The target is a nucleotidyltransferase domain-containing protein from Phascolarctobacterium, possibly just one domain of it, and the binder is a nanobody.

Target sequence: MRTNLQENQEIEKLKECIVKALNPTKIYLFGSFAEGKQKEDSDFDFYVVMQDNTDERMVSLTTKAYKAIMGIGNRAVDIIVNKEHRFNSRKNLNLTVENEVARKGVLVYGK

Starting nanobody: QVQLQESGGGLVQPGGSLRLSCAASGTSYVIVRMGWYRQAPGKERELVASIGLFGSTKYAESVEGRFTISRDNVKNTLYLQMNSLKPEDTAMYYCRDRYYRSWGQGTQVTVSS

Structure prediction before any mutation:
Amino acid sequence: MRTNLQENQEIEKLKECIVKALNPTKIYLFGSFAEGKQKEDSDFDFYVVMQDNTDERMVSLTTKAYKAIMGIGNRAVDIIVNKEHRFNSRKNLNLTVENEVARKGVLVYGK
Amino acid sequence: QVQLQESGGGLVQPGGSLRLSCAASGTSYVIVRMGWYRQAPGKERELVASIGLFGSTKYAESVEGRFTISRDNVKNTLYLQMNSLKPEDTAMYYCRDRYYRSWGQGTQVTVSS
Repeated sequence: MRTNLQENQEIEKLKECIVKALNPTKIYLFGSFAEGKQKEDSDFDFYVVMQDNTDERMVSLTTKAYKAIMGIGNRAVDIIVNKEHRFNSRKNLNLTVENEVARKGVLVYGK
Repeated sequence: QVQLQESGGGLVQPGGSLRLSCAASGTSYVIVRMGWYRQAPGKERELVASIGLFGSTKYAESVEGRFTISRDNVKNTLYLQMNSLKPEDTAMYYCRDRYYRSWGQGTQVTVSS
């Protein structure tokens, strides 16, 4: 990941807001920023992993994440939210977003 | 398992308009970003426009100002309003779920005098 100071500050602030709103187990940054291929108009792409025992629906959690980051920076942000079992079951399958995240993503939160 | 079905293509004169629709069904996940792509004969598919879950949009330079992408999250349907059509817009138009990488079957748009 090859990011400048402003990009790093934006990523950190976005990550903190998502953590506060959702309390996830992990957050990955993926896409152009994770690969160091970002341009001036590139989106931030986050993949958020929730505990399997999460009671809320993924659409509700996704809405919460987007609300939590409203007004932070001017760059578009895409946020994918899934449970750990879905991430783990798909991360080794060819042509999945979970495979891309596992192979090329950067863990920005959790362990 | 997501199924994407495009419609609304056709034959139109230069300067005319068309509205494309893409109905998504059979998904067990949230569709975060959808896009319209097009492929002219002998060319590669190119992104025309994309829209995020809460309305963030991007357009190819060649269509900006003429095309408008929108989505209805209740109906799980993607739209492309195409105005001021040019012969260069002639192509097969496809919708796609960006992150789960499903394609529709396509709808033909032909712009000729």

Every structure and outcome described here is a model's prediction, and none has been checked by experiment. Residues are numbered sequentially along each chain, not by an antibody scheme.

The starting nanobody engages the target with all three CDR loops. In CDR1, Val30 rests on the target's helical Val59, Val32 lies against Asp78 and Ile80 on a strand, and Arg33 forms salt bridges with Asp43 and Asp78. In CDR2, Leu53 and Phe54 meet the helix around the target's Tyr66, while Lys58 reaches Asp41 and Asp43. In CDR3, Tyr99 sits among the target's Phe30, Ile80 and Val97 and hydrogen-bonds to Asp45 and Asp78. Tyr100 hydrogen-bonds to the target's Asn82 and Glu98, and Arg101 pairs with its Glu100.

Each step mutates the parent sequence, meaning the best design so far, and is compared with it.

## Step 1: Val30Leu/Val32Thr

Val30Leu/Val32Thr is predicted to weaken binding. The valines lie against the target's Val59, Asp78 and Ile80, but neither replacement keeps a steady contact. The nanobody shifts: its Arg98 gains salt bridges to the target's Asp45 and Asp78, while its Tyr99 loses hydrogen bonds to them. Longer leucine or more polar threonine may fit less well.

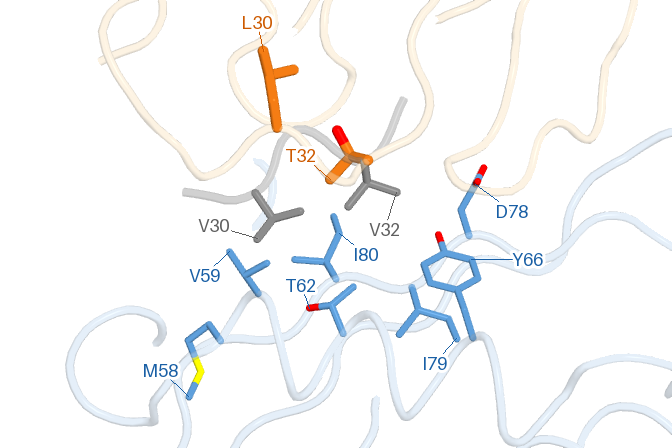
Val30Leu/Val32Thr near the target's Val59, Asp78 and Ile80, with old side chains gray, new ones orange and target residues blue. Dashes in these pictures mark polar contacts in a single prediction; the discussion ignores those that don't recur across predictions.

## Step 2: Val32Asp/Leu53Met

With Val32Asp/Leu53Met, predicted affinity decreases. Met53 keeps leucine's contact with the target's Tyr66 and adds Thr62. Asp32 still touches the target's Ile80 but brings a negative charge close to Asp78. Repulsion could explain why the pose moves and the binder's Tyr99 again loses its original hydrogen bonds.

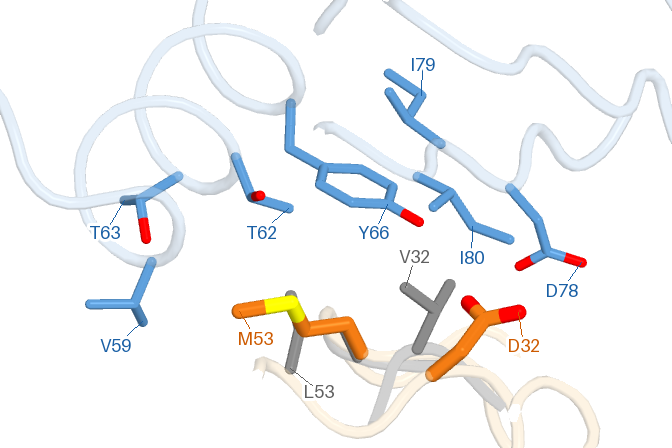
Val32Asp/Leu53Met beside the target's Thr62, Tyr66, Asp78 and Ile80.

## Step 3: Ser56Thr/Tyr99Glu

Ser56Thr/Tyr99Glu is predicted to impair binding severely, and the model cannot place the nanobody reliably. Ser56 only grazes the target's Ala76 in the parent sequence, so suspicion falls on Glu99. It would replace a well-packed ring with a negative charge beside the target's Asp45 and Asp78.

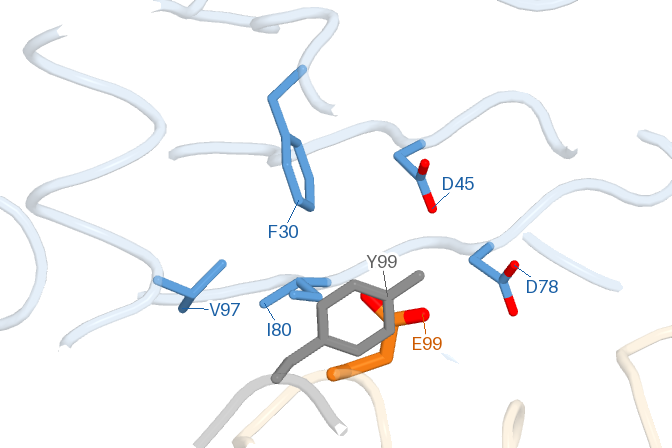
Tyr99Glu among the target's Phe30, Asp45, Asp78, Ile80 and Val97.

## Step 4: Leu53Tyr

Leu53Tyr is predicted to improve binding. Leucine touches only the target's Tyr66, whereas tyrosine also covers Thr62 and Thr63 and hydrogen-bonds to Thr63. A broad ring with a polar tip seems well suited to this partly polar helix face. Elsewhere, the binder's Tyr29 gains hydrogen bonds to the target's Arg86 and Arg90. This variant becomes the parent sequence.

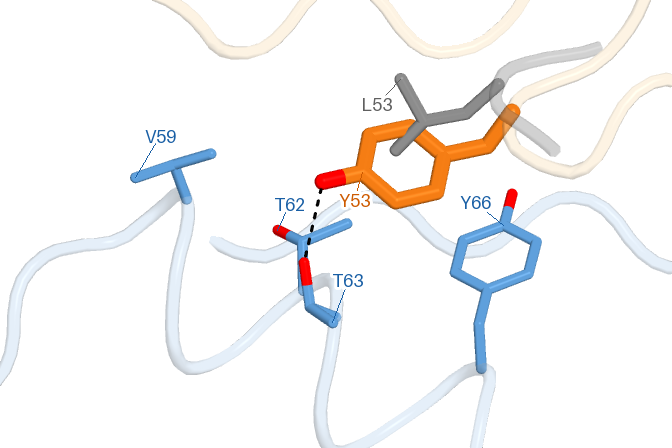
Leu53Tyr against the target's Thr62, Thr63 and Tyr66.

## Step 5: Arg98His/Tyr99His

Predicted affinity increases with Arg98His/Tyr99His. Position 98 has no steady target contact before or after. His99 retains tyrosine's packing with the target's Phe30, Asp78 and Ile80 and its hydrogen bond to Asp78, but gives up Asp45 and Val97. Tyr29's new hydrogen bonds also disappear. A compact polar ring evidently fits, though the contacts do not explain the gain. Both mutations are carried forward.

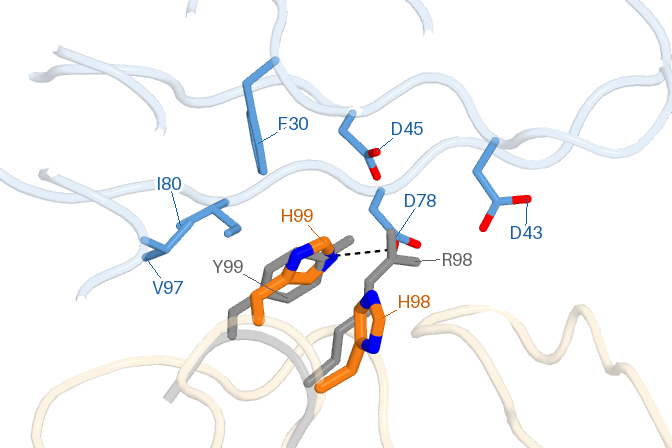
Arg98His/Tyr99His near the target's Phe30, Asp45, Asp78 and Ile80.

## Step 6: Tyr53Gln/Phe54Trp

The Tyr53Gln/Phe54Trp variant is predicted to bind far worse and has no dependable pose. Glutamine removes the ring covering the target's Thr62, Thr63 and Tyr66. Tryptophan adds bulk where Phe54 meets the target's Tyr66, Lys67 and Met70. Either could be responsible.

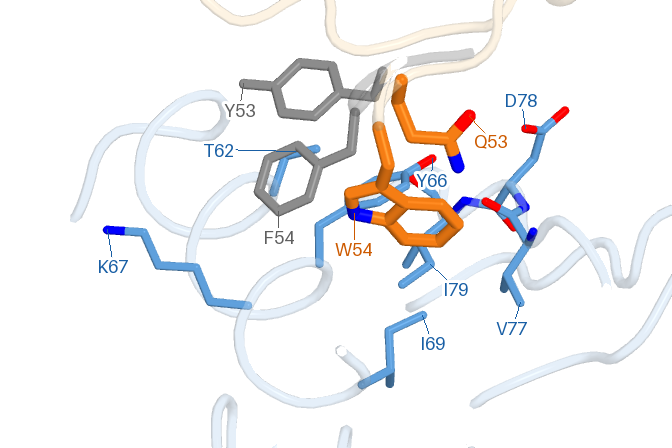
Tyr53Gln/Phe54Trp laid onto the parent sequence's pose, near the target's Thr62, Tyr66 and Lys67.

## Step 7: Val32Tyr/His99Ile

Val32Tyr/His99Ile is greatly inferior by the score, and its placement is uncertain. Both original residues touch the target's Asp78. Tyrosine may be too large for valine's space, and isoleucine cannot supply histidine's hydrogen bond.

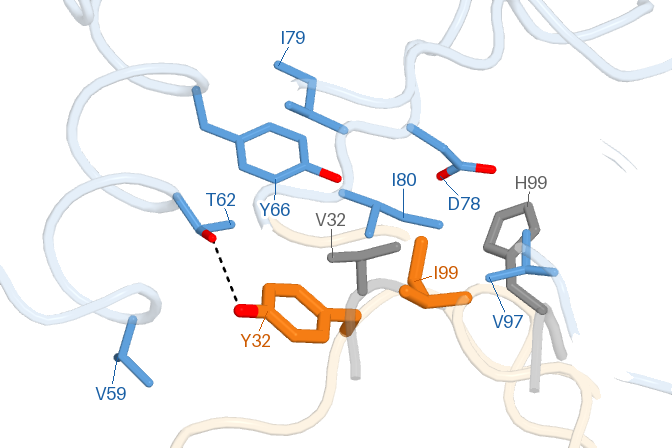
Val32Tyr/His99Ile around the target's Asp78, Ile80 and Val97.

## Step 8: Ser28Val/Phe54Met

Ser28Val/Phe54Met leaves predicted binding essentially unchanged. Valine, like serine, just brushes the target's Arg86. Met54 keeps the contact with the target's Tyr66 while letting go of Lys67 and Met70, which suggests that those contribute little. The parent sequence stays.

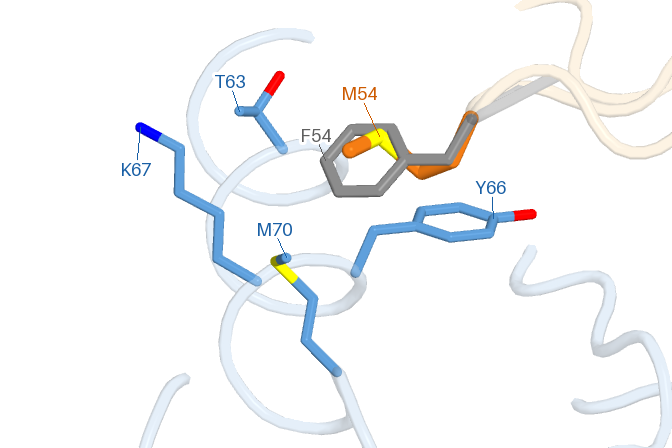
Phe54Met beside the target's Tyr66, Lys67 and Met70.

## Step 9: Val30Asn/Tyr100His

Predicted affinity falls sharply with Val30Asn/Tyr100His, and no trustworthy pose emerges. Val30 nestles against the target's Met58, Val59 and Thr62, a largely nonpolar patch that would poorly satisfy asparagine's amide. Histidine may also miss Tyr100's hydrogen bonds to the target's Asn82 and Glu98. This step cannot separate the effects.

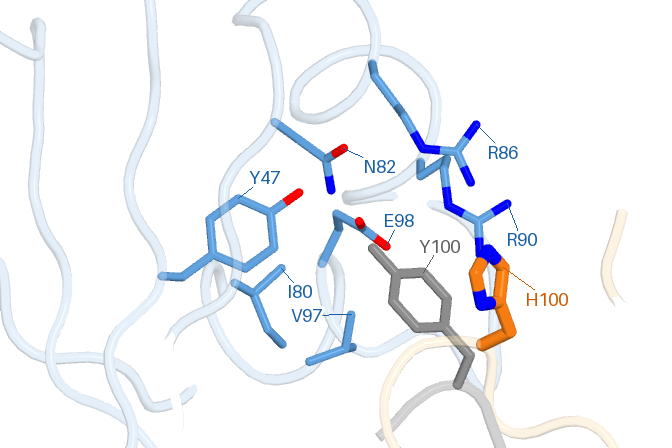
Tyr100His near the target's Asn82, Val97 and Glu98.

## Step 10: Phe54Glu/Tyr100Gly

Phe54Glu/Tyr100Gly is predicted to strengthen binding. Glu54 keeps only phenylalanine's contact with the target's Tyr66, and Gly100 gives up all of tyrosine's steady contacts. The binder's Arg101 now lies against the target's Val97, so glycine may let CDR3 settle differently, but the contacts alone do not account for the gain.

Both mutations enter the parent sequence. Since Tyr100 appears dispensable, Val30Asn becomes the likelier cause of the loss in step 9.

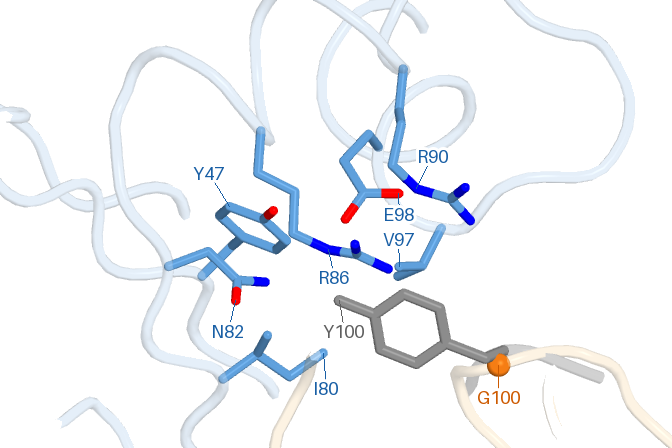
Tyr100Gly facing the target's Asn82, Val97 and Glu98.

## Step 11: Ser28Thr/Arg33Val

Ser28Thr/Arg33Val is predicted to weaken binding greatly. Ser28 now hydrogen-bonds to the target's Arg86, a contact that threonine loses. Valine cannot form Arg33's salt bridges with the target's Asp43 and Asp78, and in the shifted pose it merely skims Tyr66. Losing the charge that complements this acidic patch is probably the greater cost.

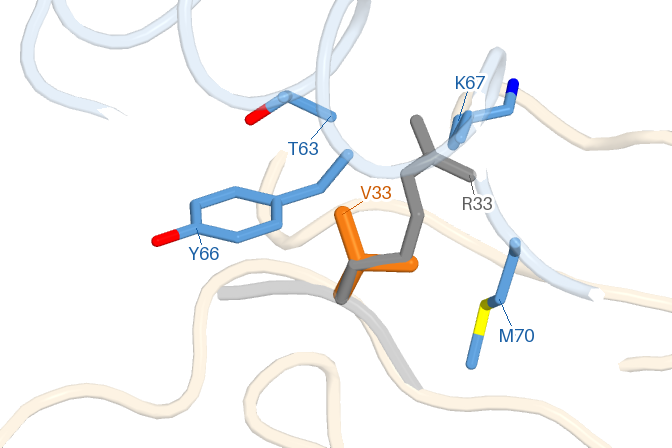
Arg33Val near the target's Thr63, Tyr66 and Lys67, with the old binder laid onto the new pose.

## Step 12: Arg33Glu/Arg101Ile

By the score, Arg33Glu/Arg101Ile is far inferior, with no reliable placement. Glu33 would confront the target's Asp43 and Asp78 with their own charge, and Ile101 cannot pair with the target's Glu100 as arginine does. Both acidic sites would lose their positive partners.

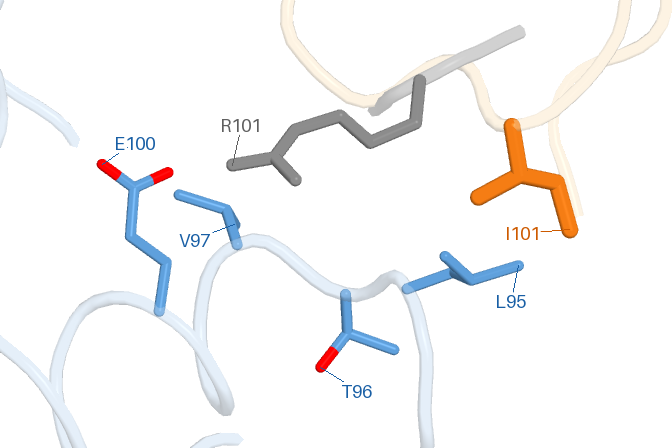
Arg101Ile laid onto the parent sequence's pose, near the target's Val97 and Glu100.

## Step 13: Ser28Leu

Ser28Leu is predicted to bind about as well as the parent sequence and is not kept. Serine's hydrogen bond to the target's Arg86 gives way to a glancing touch, and the binder's His99 packs less against Asp78. The hydrogen bond therefore seems to be worth little, which further implicates Arg33Val in step 11.

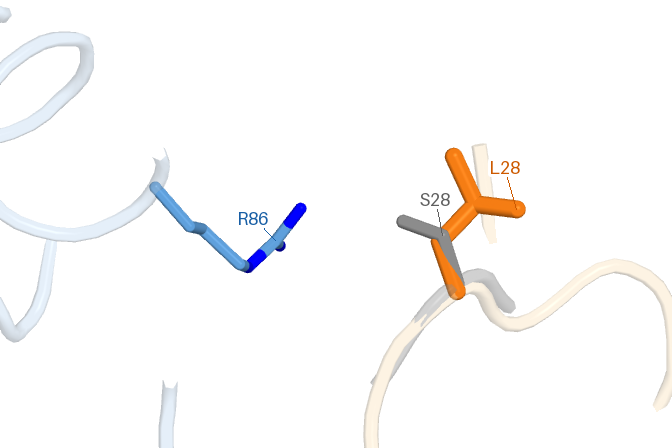
Ser28Leu next to the target's Arg86.

## Step 14: Tyr29Leu

Tyr29Leu is predicted to impair binding heavily, leaving the pose unresolved. Tyr29 lies against the target's Arg86. An aromatic face can interact favorably with arginine's flat, charged end, which leucine cannot match, though tyrosine might also support the shape of CDR1. Either way, this lone mutation shows a sensitivity that neighboring position 28 lacks.

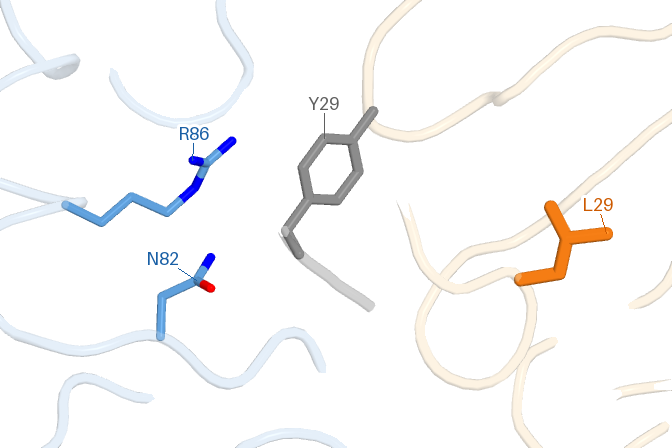
Tyr29Leu laid onto the parent sequence's pose, beside the target's Asn82 and Arg86.

## Step 15: Val32Tyr/Ser56Asn

With Val32Tyr/Ser56Asn, predicted affinity drops steeply and the model finds no convincing pose. Ser56 hardly reaches the target's Ala76, whereas Val32 fits against Asp78 and Ile80. Tyr32 also featured in step 7, so crowding at this strand is a plausible shared cause.

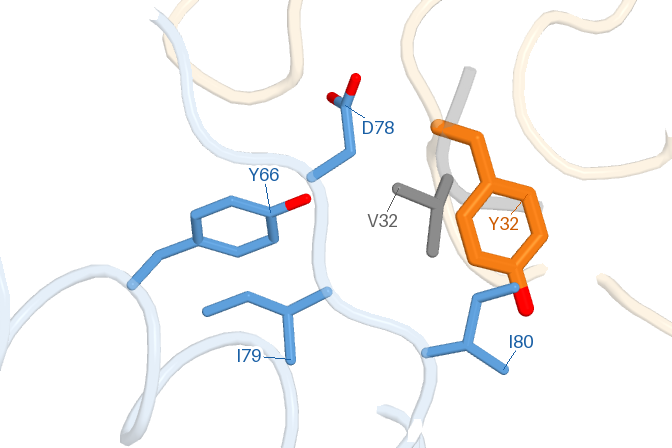
Val32Tyr beside the target's Asp78, Ile79 and Ile80.

## Step 16: Glu54Ile/Arg101Gln

Glu54Ile/Arg101Gln is predicted to bind worse. Ile54 touches the target's Tyr66 just as glutamate does. Neutral Gln101 loses arginine's salt bridge to the target's Glu100 and its packing against Val97, touching Leu95 instead, which makes it the likelier cause. The binder's Ser28 also loses its hydrogen bond.

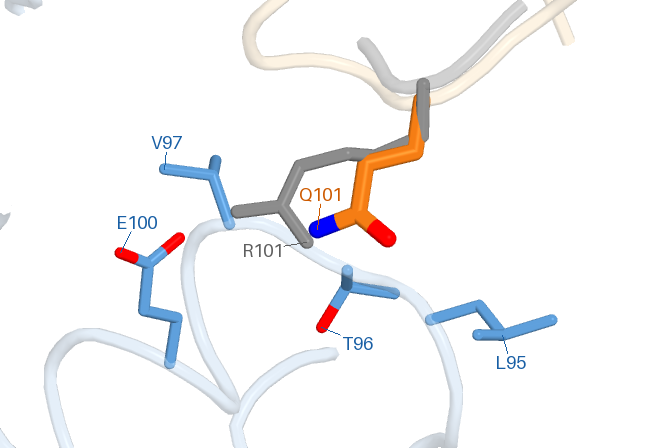
Arg101Gln near the target's Leu95, Val97 and Glu100.

## Step 17: Tyr53Asp/Glu54Ser

Tyr53Asp/Glu54Ser is predicted to weaken binding drastically, and no pose can be trusted. Short, charged aspartate cannot cover the target's Thr62, Thr63 and Tyr66 as tyrosine does. Serine may lose Glu54's contact with Tyr66 too, but the tolerance seen at position 54 points toward Asp53.

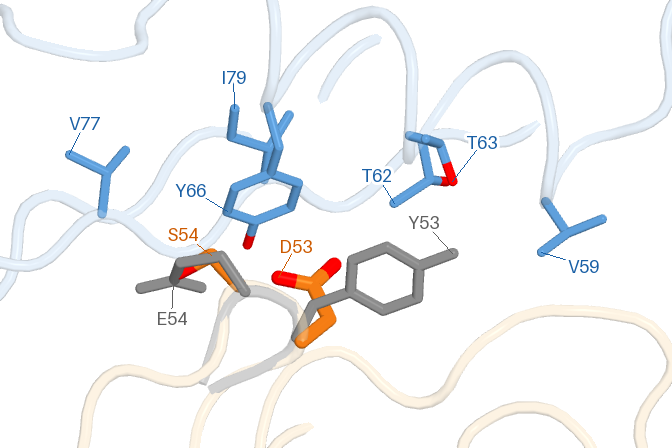
Tyr53Asp/Glu54Ser laid onto the parent sequence's pose, by the target's Thr62, Thr63 and Tyr66.

## Step 18: Arg101Ile

Arg101Ile alone causes a large decrease in predicted affinity. Like glutamine, isoleucine trades the target's Val97 and Glu100 for Leu95, and the binder's Ser28 again loses its hydrogen bond. That bond seemed expendable in step 13, so arginine's long reach and positive charge are probably what matter.

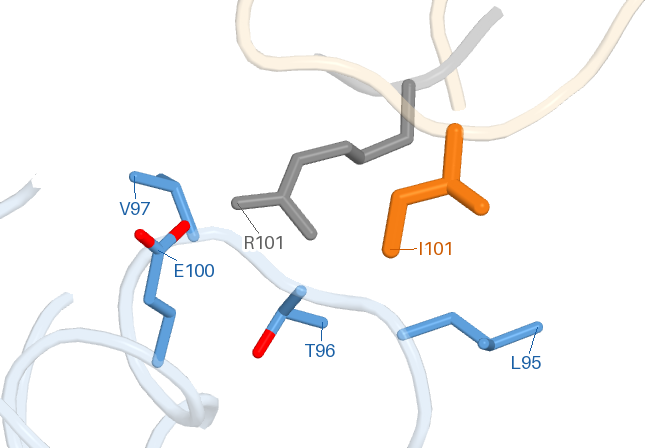
Arg101Ile beside the target's Leu95, Val97 and Glu100.

## Step 19: Arg33Phe/Tyr53Asn

The Arg33Phe/Tyr53Asn variant is predicted to bind much worse and cannot be positioned with confidence. Phenylalanine offers no charge to the target's Asp43 and Asp78, and asparagine lacks tyrosine's broad surface for the helix around Thr63. Each loss echoes earlier steps, though their shares are unknown.

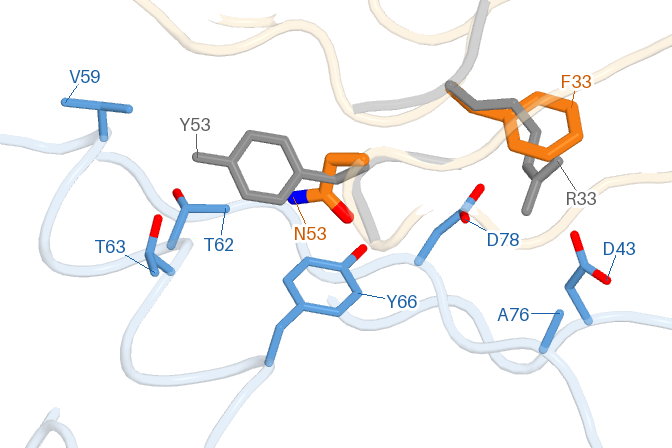
Arg33Phe/Tyr53Asn laid onto the parent sequence's pose, near the target's Asp43, Thr63, Tyr66 and Asp78.

The best design overall is the parent sequence from step 10, carrying Leu53Tyr/Phe54Glu/Arg98His/Tyr99His/Tyr100Gly. It is predicted to bind far better than the starting nanobody, and its interface is modelled with confidence.

Final nanobody: QVQLQESGGGLVQPGGSLRLSCAASGTSYVIVRMGWYRQAPGKERELVASIGYEGSTKYAESVEGRFTISRDNVKNTLYLQMNSLKPEDTAMYYCRDHHGRSWGQGTQVTVSS

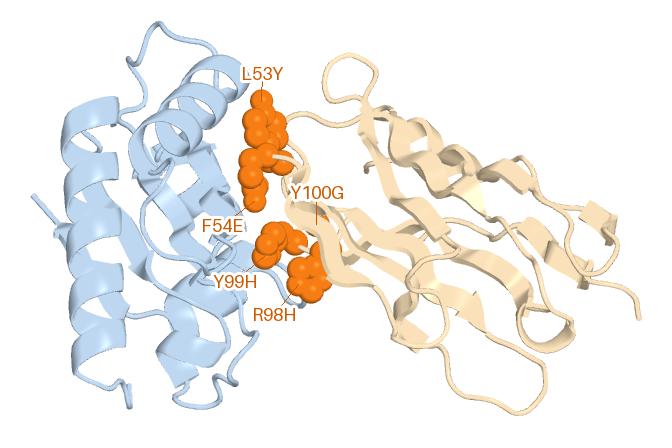
The final complex, with the target pale blue, the binder pale orange and the side chains that differ from the start as orange spheres.

The predictions favor a binder that meets the target's acidic patches with arginine: Arg33 for Asp43 and Asp78, and Arg101 for Glu100. They favor rings at three sites, with Tyr53 across the target's Thr62, Thr63 and Tyr66, Tyr29 against its Arg86, and His99 among its Phe30, Ile80 and Val97, hydrogen-bonded to Asp78. Small nonpolar valines suit binder positions 30 and 32, facing the target's Val59 and Ile80. The evidence is most direct for positions 29, 53 and 101, each of which was mutated alone.

Binder positions 28 and 54 accept varied side chains, and position 100 can do without one. The predictions argue against negative charge near the target's Asp78, bulk at binder position 32, a polar group at 30, and the loss of either arginine or of the rings at 29, 53 and 99.